Scientist: The target is a bacterial AMP-activated protein kinase glycogen-binding domain-containing protein: MKRLILQLTAVTLCLTGCAATHYHERKSERVTFYLMAPGAEKVEFVSSLDAYNPHRASRLSGSRWAVTVVPNSEFRYFYIVDGAVFLPECELYEKDDFGSRNCVYVPGK

The starting antibody Fv, numbered sequentially along each chain, is: VH: QVQLQESGPGLVKPSQTLSLTCSFSGFSGSIDDIAIGWIRQPSGKGLEWLAHIRDDGKTTYNPSLKSRLTISKDTSKNQVSLKITSVTAADTAVYFCARLDTTDRDLDSWGQGTLVTVSS VL: DIQMTQSTSSLSASVGDRVTITCRASQSVSIFLNWYQQKPGKAVKLLIYWASTLQSGVPSRFSGSGSGTDYTLTISSLQQEDFATYFCQQAYTVHLTFGQGTKLEIK

Modelled complex:
């Protein structure tokens, strides 16, 4: 995790190379996805749950973003950070039909 | 940065095989790093996607034409080829090659196109 | 097969006008909707991908919107160089399909 390196002290000046940390937490049937995206102005969560309709994540702090979903099945996802695809480090990946990797969430795992 | 150029026969007789080549310039990498698609446009008409070949070599064809199409790479020549068998007048079109960005799912660099006329 | 329909085949406008071009998909294509510009004798140019993301180097007067089945391309203040044919294209599936195009003519 490289979060501390360039990042909080240079949010405006450190636009590239800033570390991002991704994780999720399940509470009951809700899963909240967290992304550290220093310097981001807009973060969207995109998944197969609703045919890749973008959902705007909420900024919790200057660099931490969150979105909550209620999944009934496994799904594929990625982020769009300021208009660019962002694929975080994930435990599971799956290629889509174009050959691009997506993160995979599997309920109960 | 990637410059694409189509090469084709110009004129082809009905029932023959049309062969097209996409060449790359202004590109220092291998065709094993990019995906290439073929699109055609009959005069005064719209664009029709024909096929693409991925960086890993997987091919995908337009289902309406699949039995007549073959897309392939030649890594040593940094070229992608398309063959269309049993051509008819309906295959008369401008043919384009384009880079497929498989992450953004778009055709972000196109060649200028090459006209192929199928005529007796 | 996903059919893309551009109901207007030709459209006339003056320099400075706001122009809107529409595209409808036969089923939802989500964000995977692209817009292209074609001028005679020139390579086709990608304008917008993911329904609303502007390709690098494309003037900011171009914008895209829509989701699901209905999409629009807007030119906020038409310039002489915008005289062209505009195509939408879906990439929800690997079997890519284009709208038939909308030719924009300047009065």
């Amino acid at each position: 995790m490289k979060r501390l390196i360039l990042q909080l002290t240079a949010v405006t000046l450190c636009l590239t190379g800033c570390a991002a940390t991704h994780y999720h937490e399940r509470k009951s049937e809700r899963v909240t996805f967290y992304l550290m995206a220093p310097g981001a102005e807009k973060v969207e969560f995109v998944s197969s749950l609703d045919a890749y309709n973008p959902h705007r994540a909420s900024r919790l702090s200057g660099s931490r973003w969150a979105v909550t979903v209620v999944p009934n099945s496994e799904f594929r996802y990625f982020y769009i950070v300021d208009g660019a695809v962002f694929l975080p480090e994930c435990e599971l990946y799956e290629k889509d039909d174009f050959g691009s990797r997506n993160c995979v969430y599997v309920p109960g795992k | 940065q990637v410059q694409l150029q189509e090469s084709g026969p110009g004129l082809v007789k009905p029932s023959q095989t049309l062969s097209l080549t996409c060449s790359f310039s202004g590109f220092s990498g291998s065709i094993d790093d990019i995906a290439i698609g073929w699109i055609r446009q009959p005069s005064g008409k719209g664009l029709e996607w024909l096929a693409h070949i991925r960086d890993d070599g997987k091919t995908t064809y337009n289902p309406s034409l699949k039995s007549r199409l073959t897309i392939s790479k030649d890594t040593s020549k940094n070229q992608v080829s398309l063959k269309i068998t049993s051509v008819t007048a309906a295959d008369t079109a401008v043919y384009f090659c384009a880079r497929l960005d498989t992450t953004d799912r778009d055709l972000d660099s196109w060649g200028q196109g090459t006209l192929v006329t199928v005529s007796s | 097969d996903i059919q893309m329909t551009q109901s207007t085949s030709s459209l006339s406008a003056s320099v400075g006008d706001r122009v809107t071009i529409t595209c409808r998909a036969s089923q939802s294509v989500s964000i995977f909707l692209n817009w292209y510009q074609q001028k005679p004798g020139k390579a086709v140019k990608l304008l917008i991908y993911w329904a609303s993301t502007l390709q690098s180097g494309v003037p900011s007067r171009f914008s895209g919107s829509g989701s699901g089945t209905d999409y629009t391309l807007t030119i906020s203040s038409l310039q002489q160089e915008d005289f062209a044919t505009y195509f939408c294209q879906q990439a929800y599936t690997v079997h890519l399909t284009f709208g038939q195009g909308t030719k924009l003519e300047i009065k």

Colleague: All the structures and binding effects we discuss are computed predictions, with no laboratory measurement behind them.

Scientist: VH Arg105 forms a salt bridge with target Asp96 and rests against target Phe98. What's the predicted binding outcome of Arg105Lys?

Colleague: A large reduction, with no reliable pose. Lysine keeps the charge, so arginine's reach or broader hydrogen-bonding group may matter in this version of the loop.

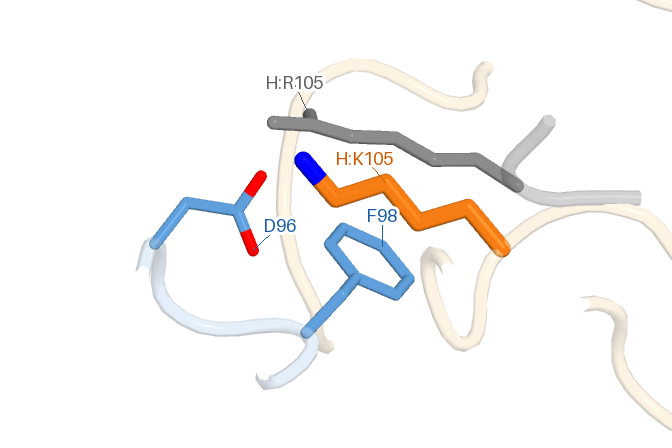
VH Arg105Lys on the incumbent's pose near target Asp96 and Phe98, with the old side chain gray, the new orange and target residues blue. Each close-up shows one of several predicted models, with close polar atoms joined by dashes; the text goes by what most predictions agree on, which may be fewer bonds.

Scientist: VH Thr102 touches target Phe98, VL Ile31 target Pro54, and VL Val94 target Asp97 and Phe98. Is binding predicted to improve with VH Thr102Leu plus VL Ile31Leu/Val94Pro?

Colleague: No, it should be far worse. The mutant cannot be placed with confidence. Proline might distort CDR-L3, but these three replacements cannot be separated here.

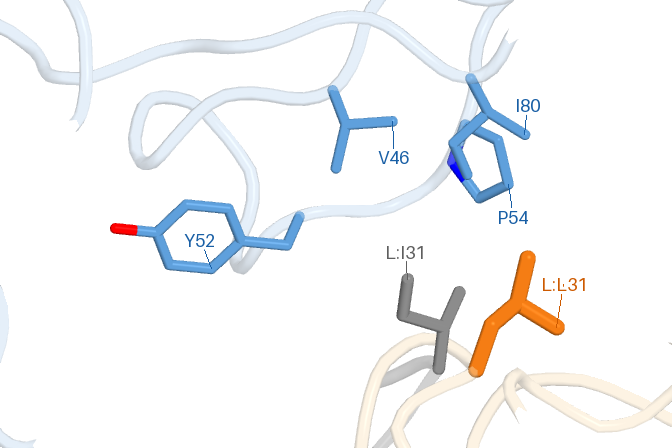
VL Ile31Leu near target Val46, Tyr52, Pro54 and Ile80.

Scientist: VL Phe32 lies against target Tyr52. Would Phe32Tyr be expected to bind less well than the incumbent, still our starting design?

Colleague: Yes, much weaker binding is predicted, and the pose is uncertain. The added hydroxyl may lack room or a polar partner.

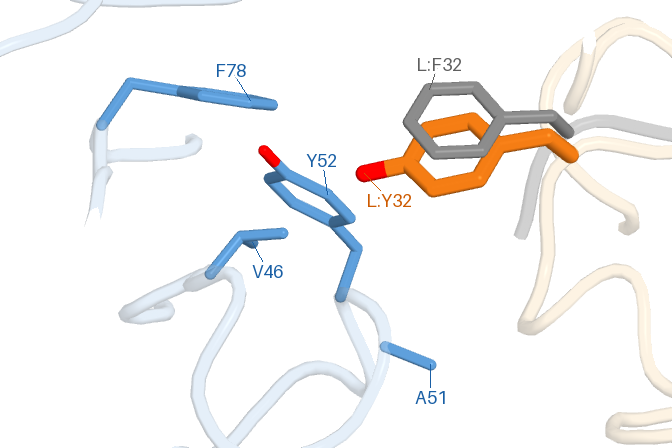
VL Phe32Tyr on the incumbent's pose near target Val46, Ala51, Tyr52 and Phe78.

Scientist: VH Arg105 pairs with target Asp96, VL Ser30 hydrogen-bonds to the target backbone at Ala51 and Tyr52, and VL Trp50 covers target Ile80, Gly83, Ala84 and Val85. What's the predicted outcome of VH Arg105Val plus VL Ser30Lys/Trp50Val?

Colleague: A large reduction, without a dependable complex. Giving up the salt bridge could contribute, though no single replacement can be blamed.

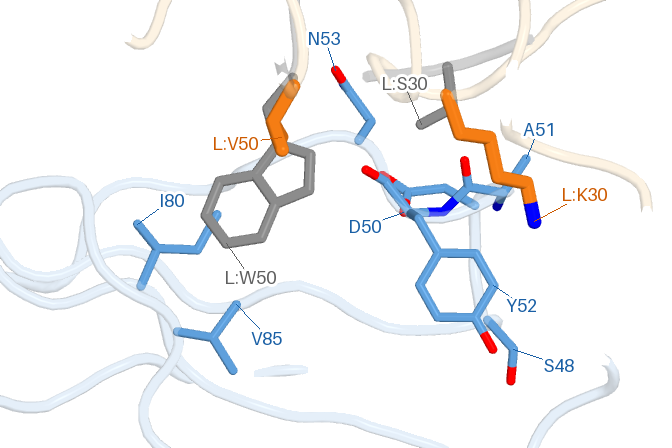
VL Ser30Lys/Trp50Val on the incumbent's pose near target Ala51, Tyr52, Ile80 and Val85.

Scientist: VL Ile31 contacts target Pro54. Is the antibody expected to bind better with Ile31Val?

Colleague: No, about the same, so the incumbent stays. Valine still reaches target Pro54, which suggests that a smaller hydrophobe suffices. VL Thr53 gains a hydrogen bond to the target backbone at Gly83, while VL Ser30 loses its bond to target Ala51.

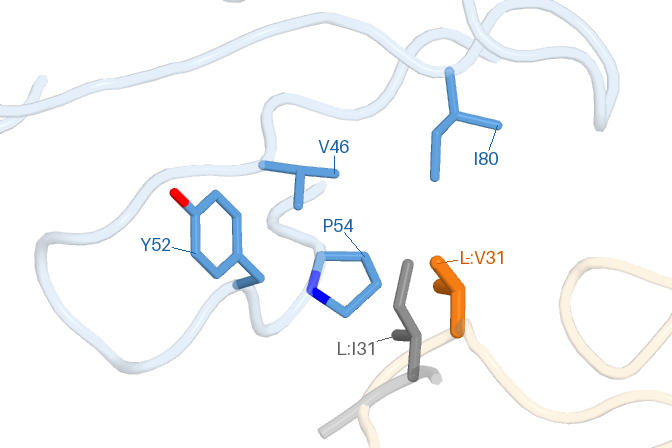
VL Ile31Val near target Val46, Tyr52, Pro54 and Ile80.

Scientist: At that same contact with target Pro54, would weaker binding be expected from VL Ile31Glu?

Colleague: Yes, far weaker binding is predicted. No convincing pose emerges, probably because burying a carboxylate against this nonpolar patch is costly.

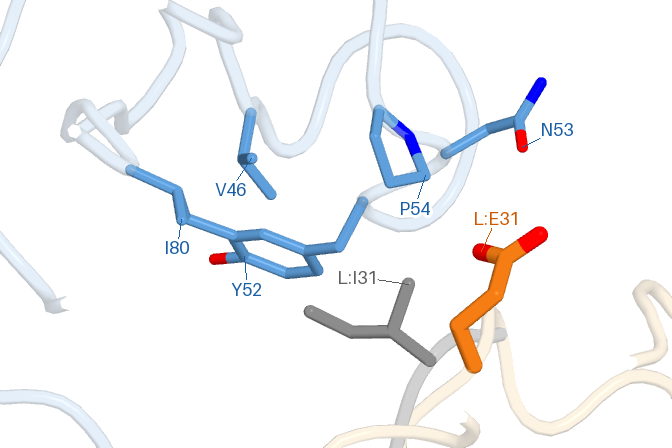
VL Ile31Glu on the incumbent's pose near target Val46, Pro54 and Ile80.

Scientist: VL Trp50 spans target Ile80 and Gly83 through Val85. What's the computed binding outcome of Trp50Ile?

Colleague: A large predicted improvement, making this the incumbent. Isoleucine only grazes target Ile80, Gly83 and Val85. VL Thr53 now meets target Gly83 and hydrogen-bonds to its backbone, VL Phe32 shifts from target Tyr52 to Phe78, and VL Ser30 loses its bond to target Ala51. Removing the bulky ring may let neighboring residues settle more favorably.

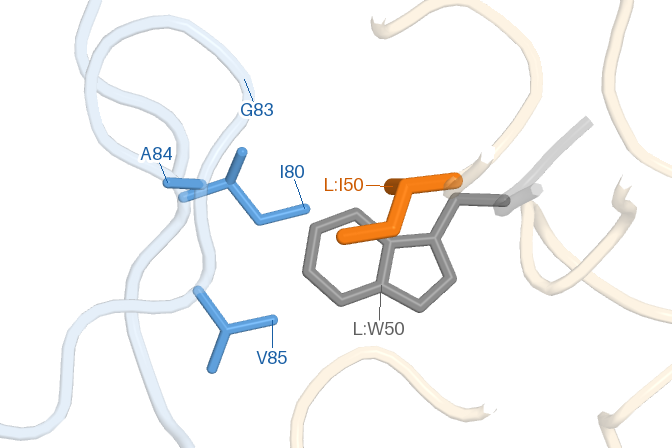
VL Trp50Ile near target Ile80, Gly83, Ala84 and Val85.

Scientist: VH Thr102 touches target Phe98, VH Thr103 target Val85, and VH Arg105 target Asp96 and Phe98. Does modelled binding improve with VH Thr102Val/Thr103Val/Arg105Lys?

Colleague: Yes, it is better, and all three carry forward. Those contacts persist, including the salt bridge, and VH Val102 adds target Ser100. VH Arg54 gains target Gly99, and VL Phe32 regains target Tyr52 as VL Ser30 stops packing there. Exchanging threonine hydroxyls for methyls plausibly suits the nonpolar partners, but no replacement earns individual credit. Lysine fares badly alone in the starting design, so its effect seems to depend on its surroundings.

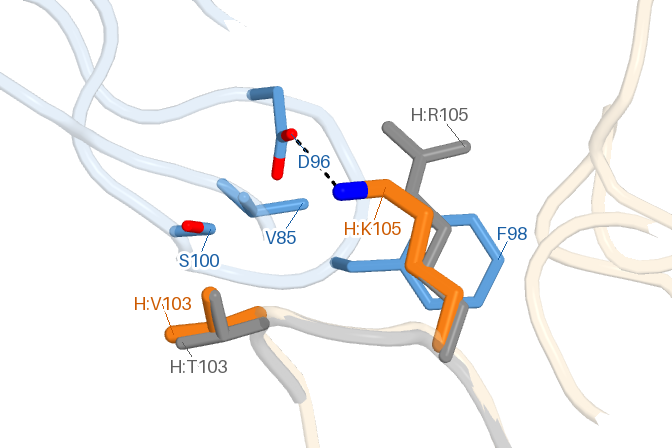
VH Thr103Val/Arg105Lys near target Val85, Asp96, Phe98 and Ser100.

Scientist: VL Ile31 still meets target Pro54. Would Ile31Leu be expected to bind less well than the incumbent?

Colleague: No, comparable binding is predicted, and isoleucine stays. Leucine keeps that contact. VH Asp104 and VL Ser30 gain hydrogen bonds to the target backbone at Val85 and Ala51, respectively, and VL Ile50 reaches target Ala84, while VL Phe32 loses target Tyr52. The position appears tolerant of different aliphatic shapes.

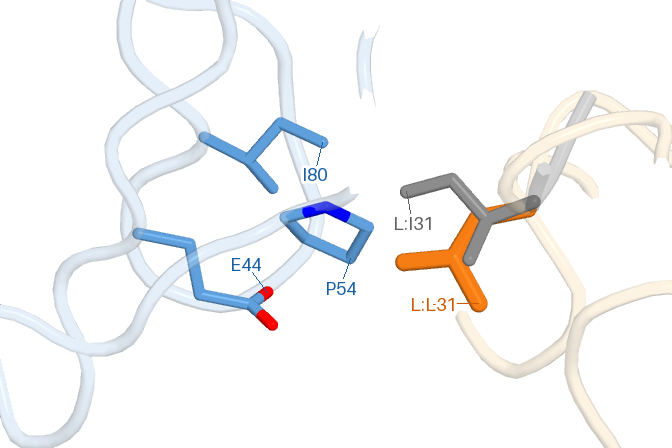
VL Ile31Leu near target Glu44, Pro54 and Ile80.

Scientist: In the incumbent, VH Asp56 of CDR-H2 forms a salt bridge with target Lys95. What's the predicted outcome of Asp56Thr?

Colleague: A large reduction, leaving no trustworthy pose. Threonine cannot form that bridge, but altered loop shape could equally be responsible.

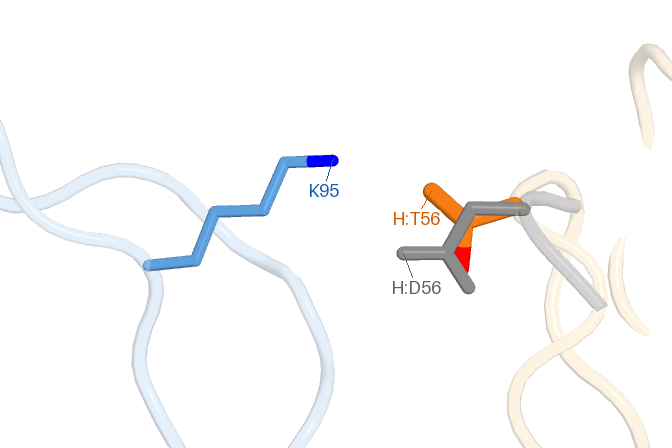
VH Asp56Thr on the incumbent's pose near target Lys95.

Scientist: VH Val102 sits against target Phe98 and Ser100. Is the antibody expected to bind better with Val102Leu?

Colleague: No, it is predicted to bind worse. Leucine only brushes both residues, and VH Arg54 loses target Gly99. A compact side chain branched near the backbone probably fits this part of CDR-H3 better.

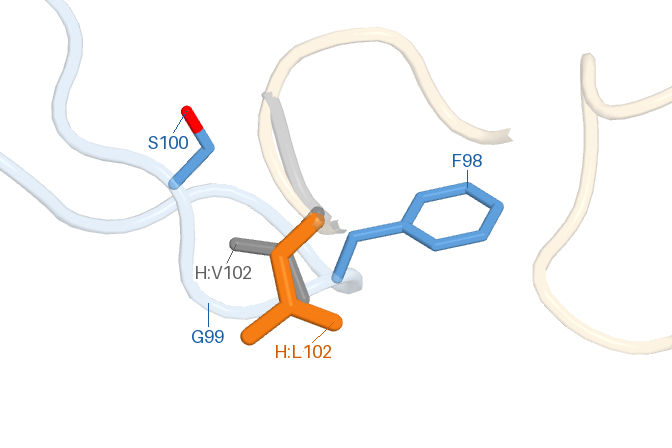
VH Val102Leu near target Phe98, Gly99 and Ser100.

Scientist: VH Lys105 pairs with target Asp96 and leans on target Phe98. Would weaker binding be expected from Lys105Ile?

Colleague: Yes, much weaker binding is predicted, with the pose unresolved. Isoleucine lacks both charge and reach, which likely leaves target Asp96 without a partner.

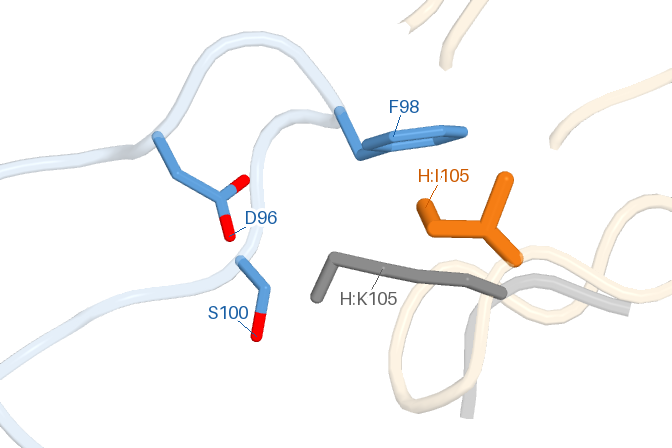
VH Lys105Ile on the incumbent's pose near target Asp96, Phe98 and Ser100.

Scientist: VL Ser30 hydrogen-bonds to the backbone of target Tyr52. What's the modelled binding outcome of Ser30Gly?

Colleague: A predicted improvement, and this mutant becomes the incumbent. Glycine only skims target Ala51, Tyr52 and Asn53. However, VL Ser28 gains a hydrogen bond to target Asn53, VL Ile31 reaches target Val46, and VH Asp108 forms a salt bridge with target Lys2. Glycine's small size or flexibility may let CDR-L1 sit closer. VH Arg54 loses target Gly99, and VH Asp56 loses its bridge to target Lys95, so that bridge appears dispensable here.

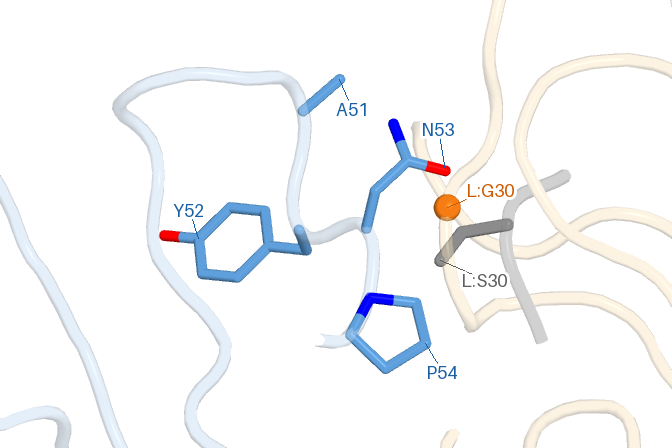
VL Ser30Gly near target Ala51, Tyr52, Asn53 and Pro54.

Scientist: VH Lys105 retains its contacts with target Asp96 and Phe98. Is binding expected to improve with Lys105Met?

Colleague: No, it should be far worse, and no reliable complex appears. Methionine is long and flexible like lysine, which points to the missing charge as the likely cause.

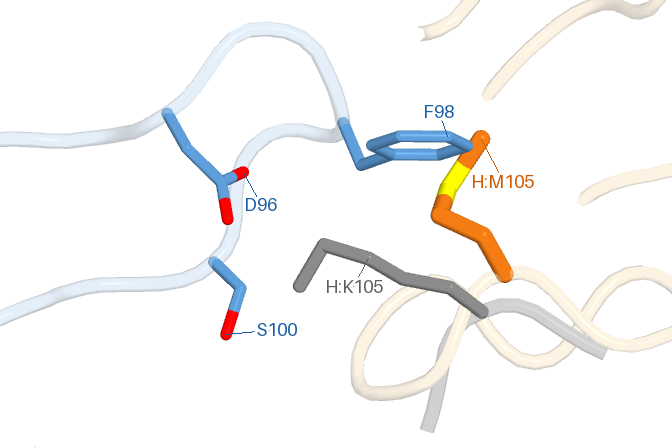
VH Lys105Met on the incumbent's pose near target Asp96, Phe98 and Ser100.

Scientist: VL Gly30 lightly contacts target Ala51 through Asn53. Would Gly30Glu be expected to bind less well than the incumbent?

Colleague: Yes, far weaker binding is predicted, with no settled pose. Glutamate may crowd the target loop or be repelled by nearby target Asp50.

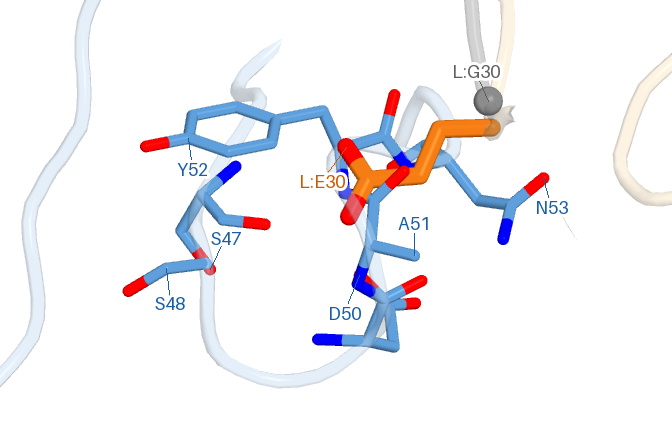
VL Gly30Glu on the incumbent's pose near target Asp50, Ala51, Tyr52 and Asn53.

Scientist: Which design comes out best overall?

Colleague: The one with VH Thr102Val/Thr103Val/Arg105Lys and VL Ser30Gly/Trp50Ile. Its interface is confidently modelled, and it is predicted to bind far better than the start: VH: QVQLQESGPGLVKPSQTLSLTCSFSGFSGSIDDIAIGWIRQPSGKGLEWLAHIRDDGKTTYNPSLKSRLTISKDTSKNQVSLKITSVTAADTAVYFCARLDVVDKDLDSWGQGTLVTVSS VL: DIQMTQSTSSLSASVGDRVTITCRASQSVGIFLNWYQQKPGKAVKLLIYIASTLQSGVPSRFSGSGSGTDYTLTISSLQQEDFATYFCQQAYTVHLTFGQGTKLEIK

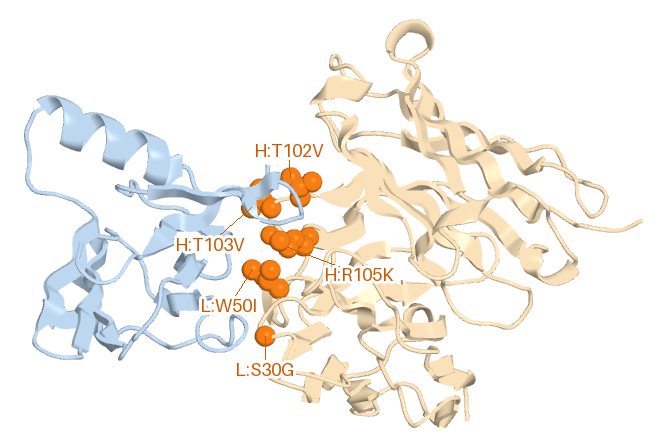
The final complex, with the target pale blue, the antibody pale orange and side chains differing from the start as orange spheres.

Scientist: What does this target want from a binder?

Colleague: The predictions favor a positive charge at VH 105 facing target Asp96, and compact valines at VH 102 and 103 against target Phe98 and Val85. VH Arg54 and Leu100 and VL Val94 and Leu96 also surround target Phe98. VH Asp101, Asp104, Asp106 and Asp108 pair with target Lys2, though no mutant tests them.

In VL, they favor glycine at 30, an aliphatic residue at 31 against target Pro54, phenylalanine at 32 against target Tyr52 and Phe78, and isoleucine over tryptophan at 50 beside target Ile80. They disfavor uncharged hydrophobes at VH 105, leucine at VH 102, threonine at VH 56, glutamate at VL 30 or 31, and tyrosine at VL 32.